The binder covers a mostly helical surface of a HEPN domain-containing protein from Betaproteobacteria, where hydrophobic side chains lie among polar and charged ones.

Target sequence: MPRAAEYENLIKTKAFEAVAPTPGAIAGFLRNAADYRSTAEELGPGRHLQVFTLAYEGYFQVVQAVLEFYEVRTKDAGRNLAIQRVSTSLGVDSQEFAFITKAHERRNGTSYVSPFPPVSKAEAATMLSILAKYLPVAHTLTGTP

Starting minibinder, 92 residues: HELTDKEIEAYGSIIIMYEEFRKRGGKDPSVKSAKEMVKFFPESDEKLAFKEKFIEKYLENPLEPDPNFNEFAKALLEAVREERKEREEARQ

Predicted structure:
């Protein structure tokens, strides 16, 4: 798919760069997202940190699939911008977006800065529900069965 | 001449905010419409502080030729300042 203007505009800032399509990459990223979702669901919500972490990584695989569809990749500074750009393309609402934008910081905080406060049942469930909701939307957006 | 990684992120975030403002039918930027974008795309205190500094620098030598983008950046500067003040007051 040719780059939409919204994705092209981030190449000029050097946040993204243009890439040639890789056959099967979109489907590969979406399969990874589905694998993260399935694993998080099997663990159950009682393993809050693990469920949250897997669901977040699955959502980022969705982000990568959409970037691949629009023929761009992130450069070093572009990870948070990719989340922002793709989430608006998927139609994420403001409440969900607020959660997603803080999820990276939350995950890094619990893993590398402080174990407190621990990831809650609600945080884990919310991240998983967002992944579950937007994985099929990404399949539709990218035309991937 | 060369943007740092943090400046690249700030600039890109402003572009995304402006595009969302336009997608919602925005025509004449205002502090109110910019505040809606600040609320829709929430950031940490540290990122907001950096964004404020970046917008101040940007407005001294704008990179974008579109005057509406530059008016949005002016409105956004005030919106970011207001959001930061609101957060400070909430901590007191």
């Amino acid at each position: 798919m040719p780059r939409a203007a919204e994705y092209e505009n981030l190449i000029k800032t050097k946040a993204f760069e243009a890439v040639a399509p890789t056959p099967g990459a979109i489907a590969g990223f979406l399969r990874n997202a589905a694998d993260y979702r399935s694993t998080a669901e099997e663990l159950g919500p009682g393993r809050h940190l693990q469920v949250f972490t897997l669901a977040y990584e699955g959502y980022f695989q969705v982000v990568q699939a959409v970037l691949e569809f629009y023929e761009v990749r992130t450069k070093d500074a572009g990870r948070n911008l990719a989340i922002q750009r793709v989430s608006t393309s998927l139609g994420v609402d403001s409440q969900e977006f607020a959660f997603i934008t803080k999820a990276h910081e939350r995950r890094n905080g619990t893993s590398y800065v402080s174990p407190f406060p621990p990831v809650s049942k609600a945080e884990a469930a919310t991240m998983l529900s967002i992944l579950a909701k937007y994985l099929p939307v990404a399949h539709t957006l990218t035309g991937t069965p | 001449h060369e943007l740092t990684d943090k400046e690249i992120e700030a600039y890109g975030s402003i572009i995304i905010m402006y595009e969302e403002f336009r997608k919602r039918g925005g025509k004449d930027p205002s502090v109110k419409s910019a505040k809606e974008m600040v609320k829709f795309f929430p950031e940490s205190d540290e990122k907001l502080a950096f964004k404020e500094k970046f917008i101040e620098k940007y407005l001294e030598n704008p990179l974008e030729p579109d005057p509406n983008f530059n008016e949005f950046a002016k409105a956004l500067l005030e919106a970011v300042r207001e959001e930061r003040k609101e957060r400070e007051e909430a901590r007191q």

Every structure and binding verdict here is computed, not measured. Each trial alters the parent sequence, meaning the best design so far. Residues belong to the binder unless marked as the target's.

Does F40Y disrupt the binder's association with the target?

Prediction: No, association is essentially unaffected, and F40 stays. In helix 2, either ring rests against target S94. Tyrosine adds a hydrogen bond to the backbone of target V92, with no evident benefit.

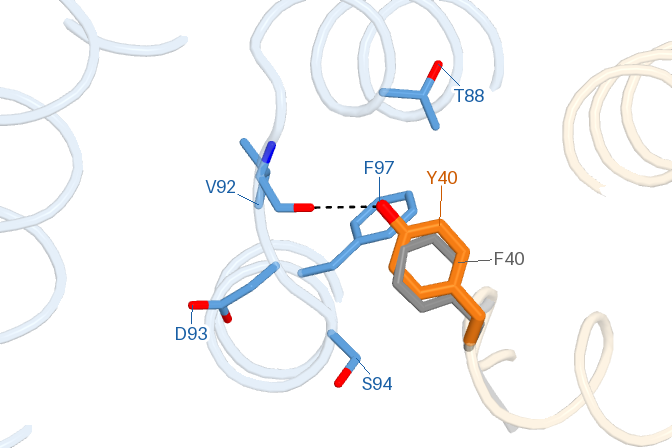
F40Y near target V92 and S94, with the old side chain gray, the new one orange and target residues blue. The close-ups each come from a single predicted structure, whose polar contacts are dashed; the description keeps to bonds found in a majority of the models.

Which binds more strongly, the S13Q/E64L/K85R variant or the parent sequence?

Prediction: The parent sequence does. Q13 in helix 1 gains a hydrogen bond to target Q84, and K47 pairs with target E105, but loop position 64 loses its salt bridge to target K12. Position 85 makes no lasting contact either way. No single substitution can be blamed.

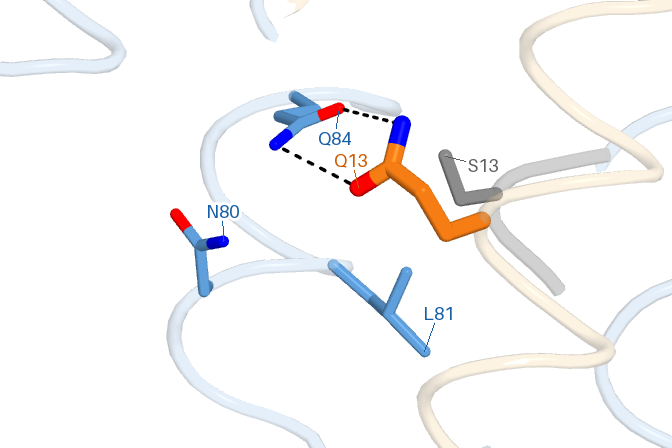
S13Q beside target L81 and Q84.

Is E19Q an improvement over the parent sequence?

Prediction: Yes, an improvement, and it is carried forward. In helix 1, E19 forms a salt bridge with target R85 and a hydrogen bond with target N9. Q19 instead hydrogen-bonds to target R85 and the backbone of target E6. An amide can donate as well as accept hydrogen bonds, which may suit this spot.

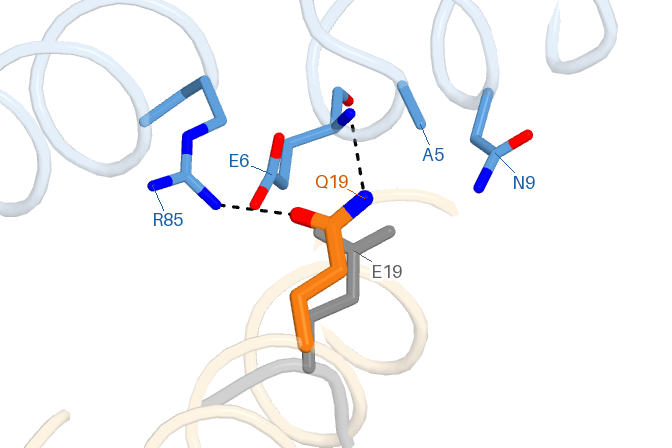
E19Q among target E6, N9 and R85.

Suppose someone swaps in E9Q, P42A and E64L. Is that an upgrade?

Prediction: No, a severe downgrade. In the parent sequence, E9 hydrogen-bonds to target N80, P42 rests on target A98, and E64 pairs with target K12. The variant cannot be placed reliably, so which change matters is unclear.

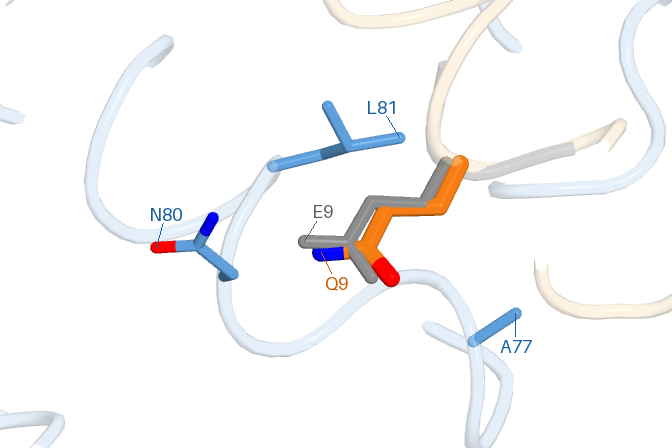
E9Q overlaid on the parent sequence's pose, near target N80 and L81.

Would F41L make a stronger or a weaker candidate?

Prediction: Weaker, it seems. This loop phenylalanine lies against target T88 and F97, while leucine keeps only the latter. E20 gains contacts with target R85 and T88, but these apparently cannot replace the broad ring.

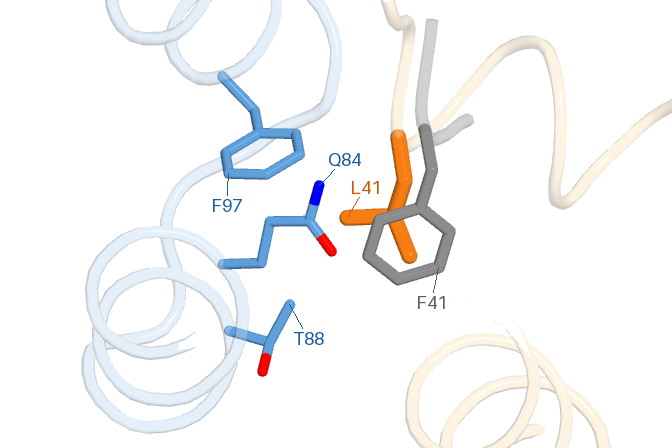
F41L beside target T88 and F97.

Should S13F, I15S and F41M go into the affinity-maturation round?

Prediction: No; together they seem to undermine binding badly. The set adds bulk near target L81 and Q84, shrinks the hydrophobic side chain on target L10, and removes the ring on target F97. Any of these could hurt, and no dependable complex emerges.

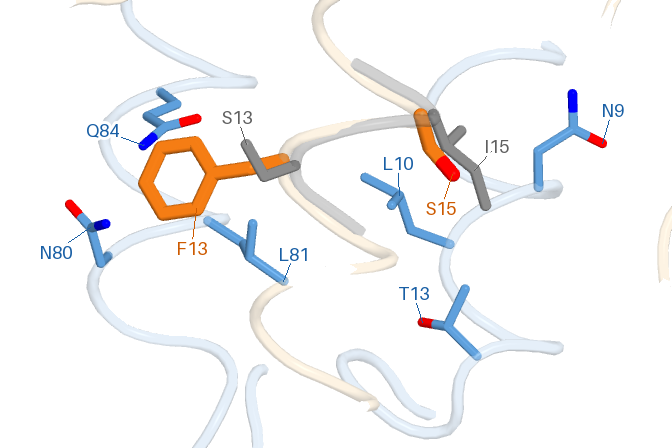
I15S and S13F superimposed on the parent sequence's pose, near target L10, L81 and Q84.

Do I8T, Y11L and S13T disrupt association with the target?

Prediction: No, association is promoted, and all three helix 1 substitutions join the parent sequence. Where S13 only grazes the surface, T13 nestles against target Q84 and hydrogen-bonds to it. L11 still meets target T13, while T8 keeps target A15 but lets go of target K14 and A77. Elsewhere, F41 reaches target Q84 and the E64 salt bridge disappears. The new hydrogen bond may help, but the credit belongs to the set.

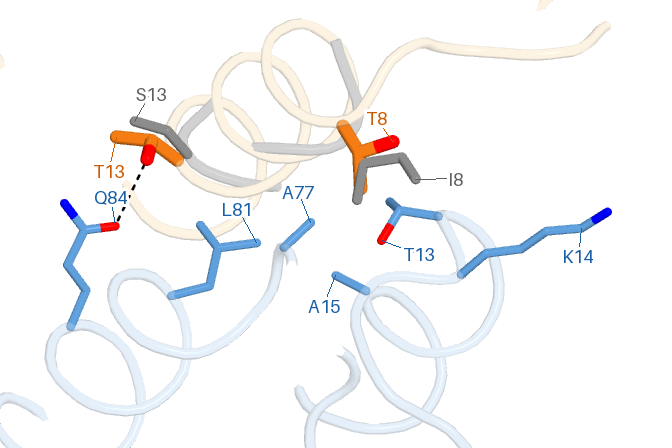
I8T and S13T with target A15, A77 and Q84.

Rank I15S/I16Y/P42Y against the parent sequence: which binds more strongly?

Prediction: The parent sequence, by far. Its isoleucines cover target L10, with I16 also reaching target L81 and R85, and its P42 meets target A98. The variant has no trustworthy placement, perhaps because this packing tolerates little reshaping.

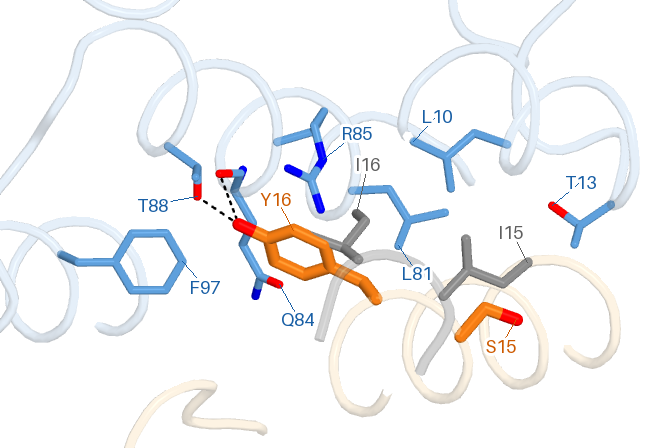
I16Y and I15S near target L10, L81 and R85.

Is T8S/E20D/K47R an improvement?

Prediction: No, a long step backward. S8 trades packing on target A15 for a hydrogen bond to the backbone of target T13, and D20 loses a glancing contact with target T88. Salt bridges form from R47 to target E105 and from E64 to target K12, so the contacts do not readily explain so large a drop.

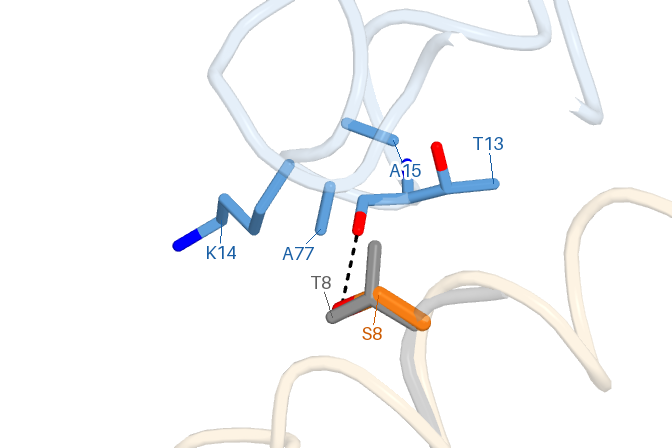
T8S beside target T13 and A15.

Would swapping in F40L be an upgrade?

Prediction: No, a major downgrade. F40 now spans target S94 and F97, and leucine retains only the serine contact. Since tyrosine is tolerated in an earlier trial, an aromatic ring appears to be what counts.

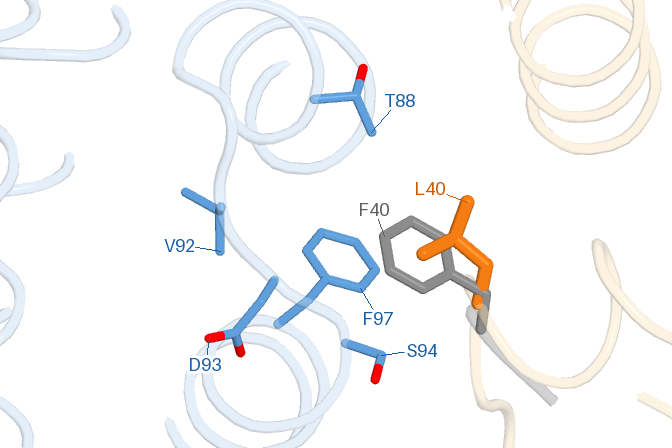
F40L near target S94 and F97.

Is T13D a stronger or a weaker candidate?

Prediction: Much weaker, it seems, with no reliable bound arrangement. Aspartate replaces the hydroxyl and methyl groups facing target Q84 with a negative charge, which may be costly to shield from water.

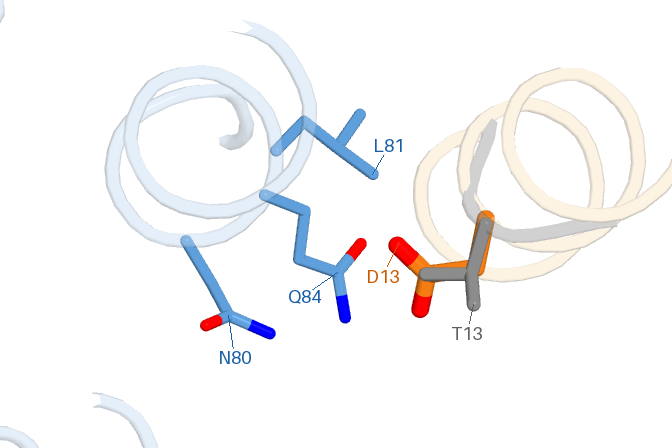
T13D laid onto the parent sequence's pose, by target L81 and Q84.

Should E64L go into the affinity-maturation round?

Prediction: Yes; it seems to boost binding and is kept. By now E64 has no stable partner, whereas leucine lies across target N9, K12 and T13, probably against their nonpolar portions. I15 also gains target N9, and I16 target Q84. The earlier losing sets containing E64L may reflect their other substitutions, or the salt bridge E64 makes in those backgrounds.

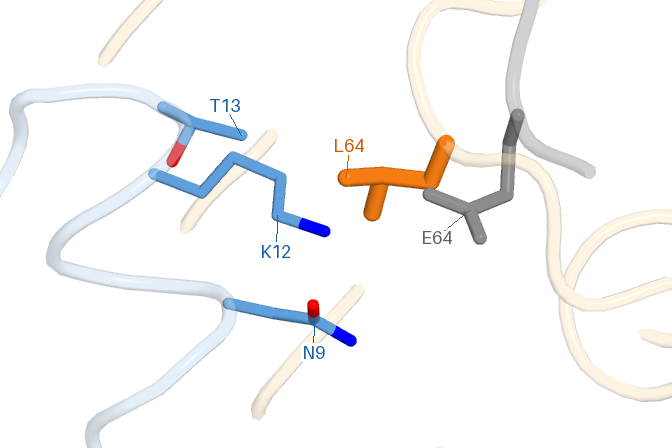
E64L with target N9, K12 and T13.

Do T13S, L63I and L64E disrupt association?

Prediction: Yes, association is heavily disrupted. S13 loses the hydrogen bond to target Q84, and E64 gives up the leucine's packing. Position 63 has no lasting contact in either form, so the two reversions are the likelier causes.

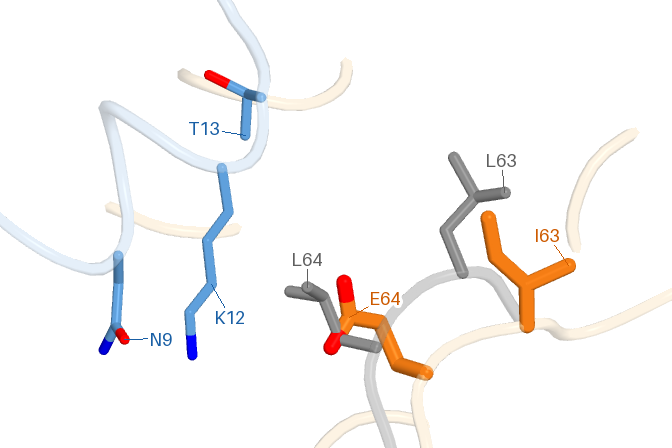
L64E and L63I with target N9, K12 and T13.

Which binds more strongly, L11A or the parent sequence?

Prediction: The parent sequence. Alanine scarcely reaches target T13, which leucine covers. L64 also loses that residue and I16 loses target Q84, suggesting that a larger side chain here supports neighboring packing.

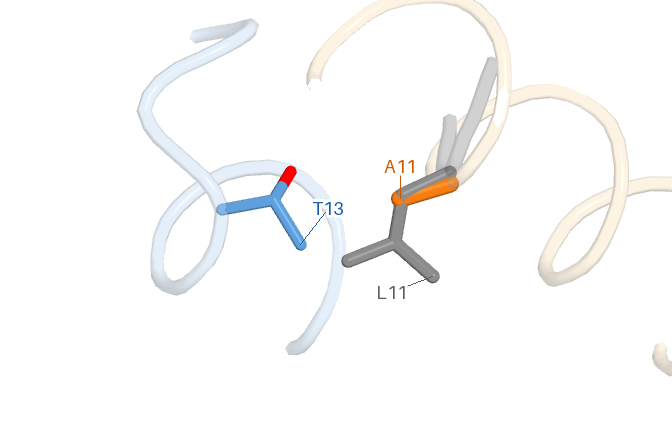
L11A beside target T13.

Is Q19E an improvement over the parent sequence?

Prediction: No, it is on par, and Q19 stays. Glutamate restores the salt bridge to target R85 but gives up the contacts with target E6. Glutamine's earlier advantage therefore seems to depend on the surrounding sequence.

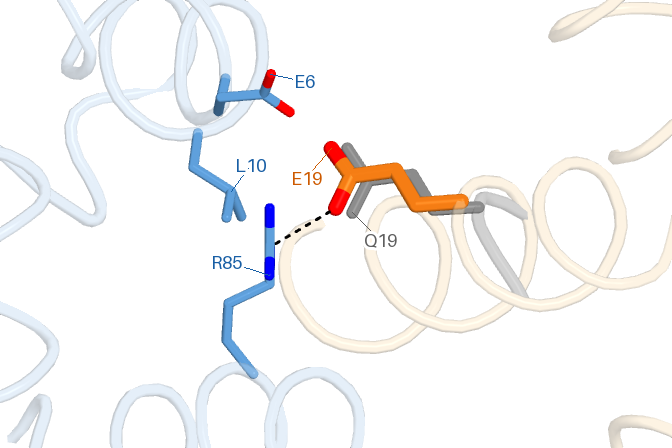
Q19E near target E6 and R85.

Suppose I16L, F40V and P65Y are swapped in. Is that an upgrade?

Prediction: No, a steep downgrade, without a credible docked structure. The set reshapes the side chain on target L10, Q84 and R85, removes the ring on target F97, and replaces a loop proline that grazes target K12. The F40L trial makes F40V a suspect, though it is not isolated.

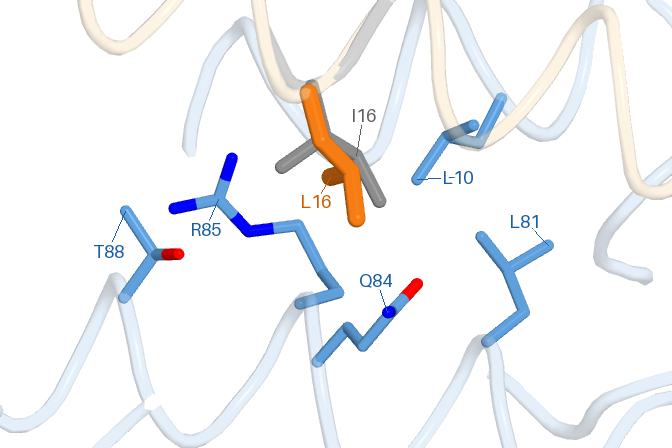
I16L among target L10, Q84 and R85.

Would G12M/I15T/Q19N be a stronger or a weaker candidate?

Prediction: Far weaker, it seems, and its placement is uncertain. G12 sits close to target L10 and L81, where methionine may not fit. Threonine adds polarity by target L10, and asparagine may be too short for Q19's hydrogen bonds. These effects cannot be separated.

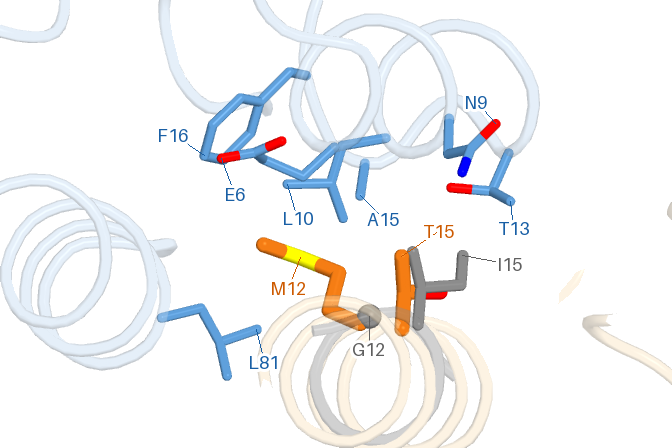
G12M and I15T near target N9, L10 and L81.

Should D5W go into the affinity-maturation round?

Prediction: No; it seems to undermine binding severely, leaving no convincing complex. D5, early in helix 1, only brushes target A77, so lost contacts explain little. Tryptophan may be too bulky, or aspartate may stabilize the start of the helix.

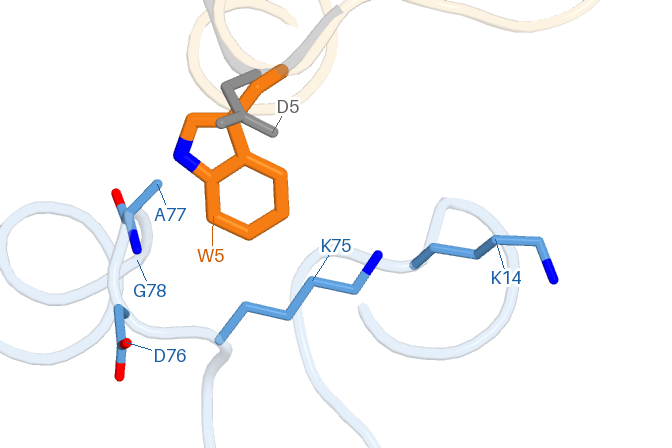
D5W overlaid on the parent sequence's pose, near target K14, D76 and A77.

The best design carries I8T, Y11L, S13T, E19Q and E64L, and is predicted to bind far better than the start, with a confidently modelled interface.

Final sequence: HELTDKETEALGTIIIMYQEFRKRGGKDPSVKSAKEMVKFFPESDEKLAFKEKFIEKYLENPLLPDPNFNEFAKALLEAVREERKEREEARQ

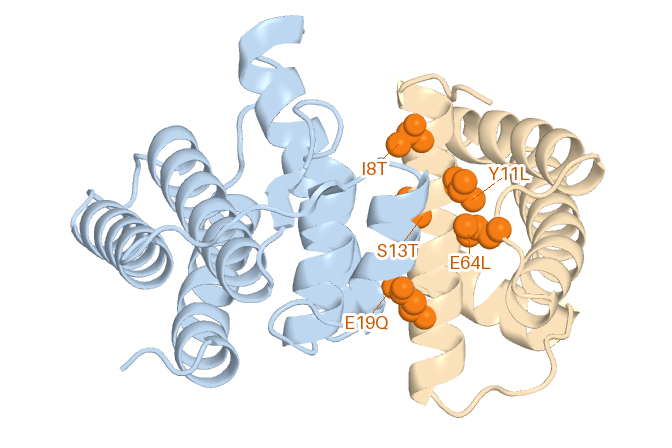
The final complex, with the target pale blue, the binder pale orange and side chains that differ from the start as orange spheres.

What does this target want from a binder?

The predictions favor a first helix that combines hydrophobic packing with hydrogen bonds. L11 covers target T13, and I15 and I16 cover target L10. E9 bonds to target N80, a small neutral T13 to target Q84, and glutamine or glutamate at 19 to target R85. Beyond that helix, they favor aromatic rings at 40 and 41 by target F97, and leucine at 64 against target N9, K12 and T13. Support for T8, E9, G12, I15, I16 and P42 is less direct, since they change only in combinations.

The predictions argue against leucine at 40 or 41, alanine at 11, aspartate at 13 and tryptophan at 5. They also caution against trading away packing for extra salt bridges, which appear in several variants expected to bind more weakly.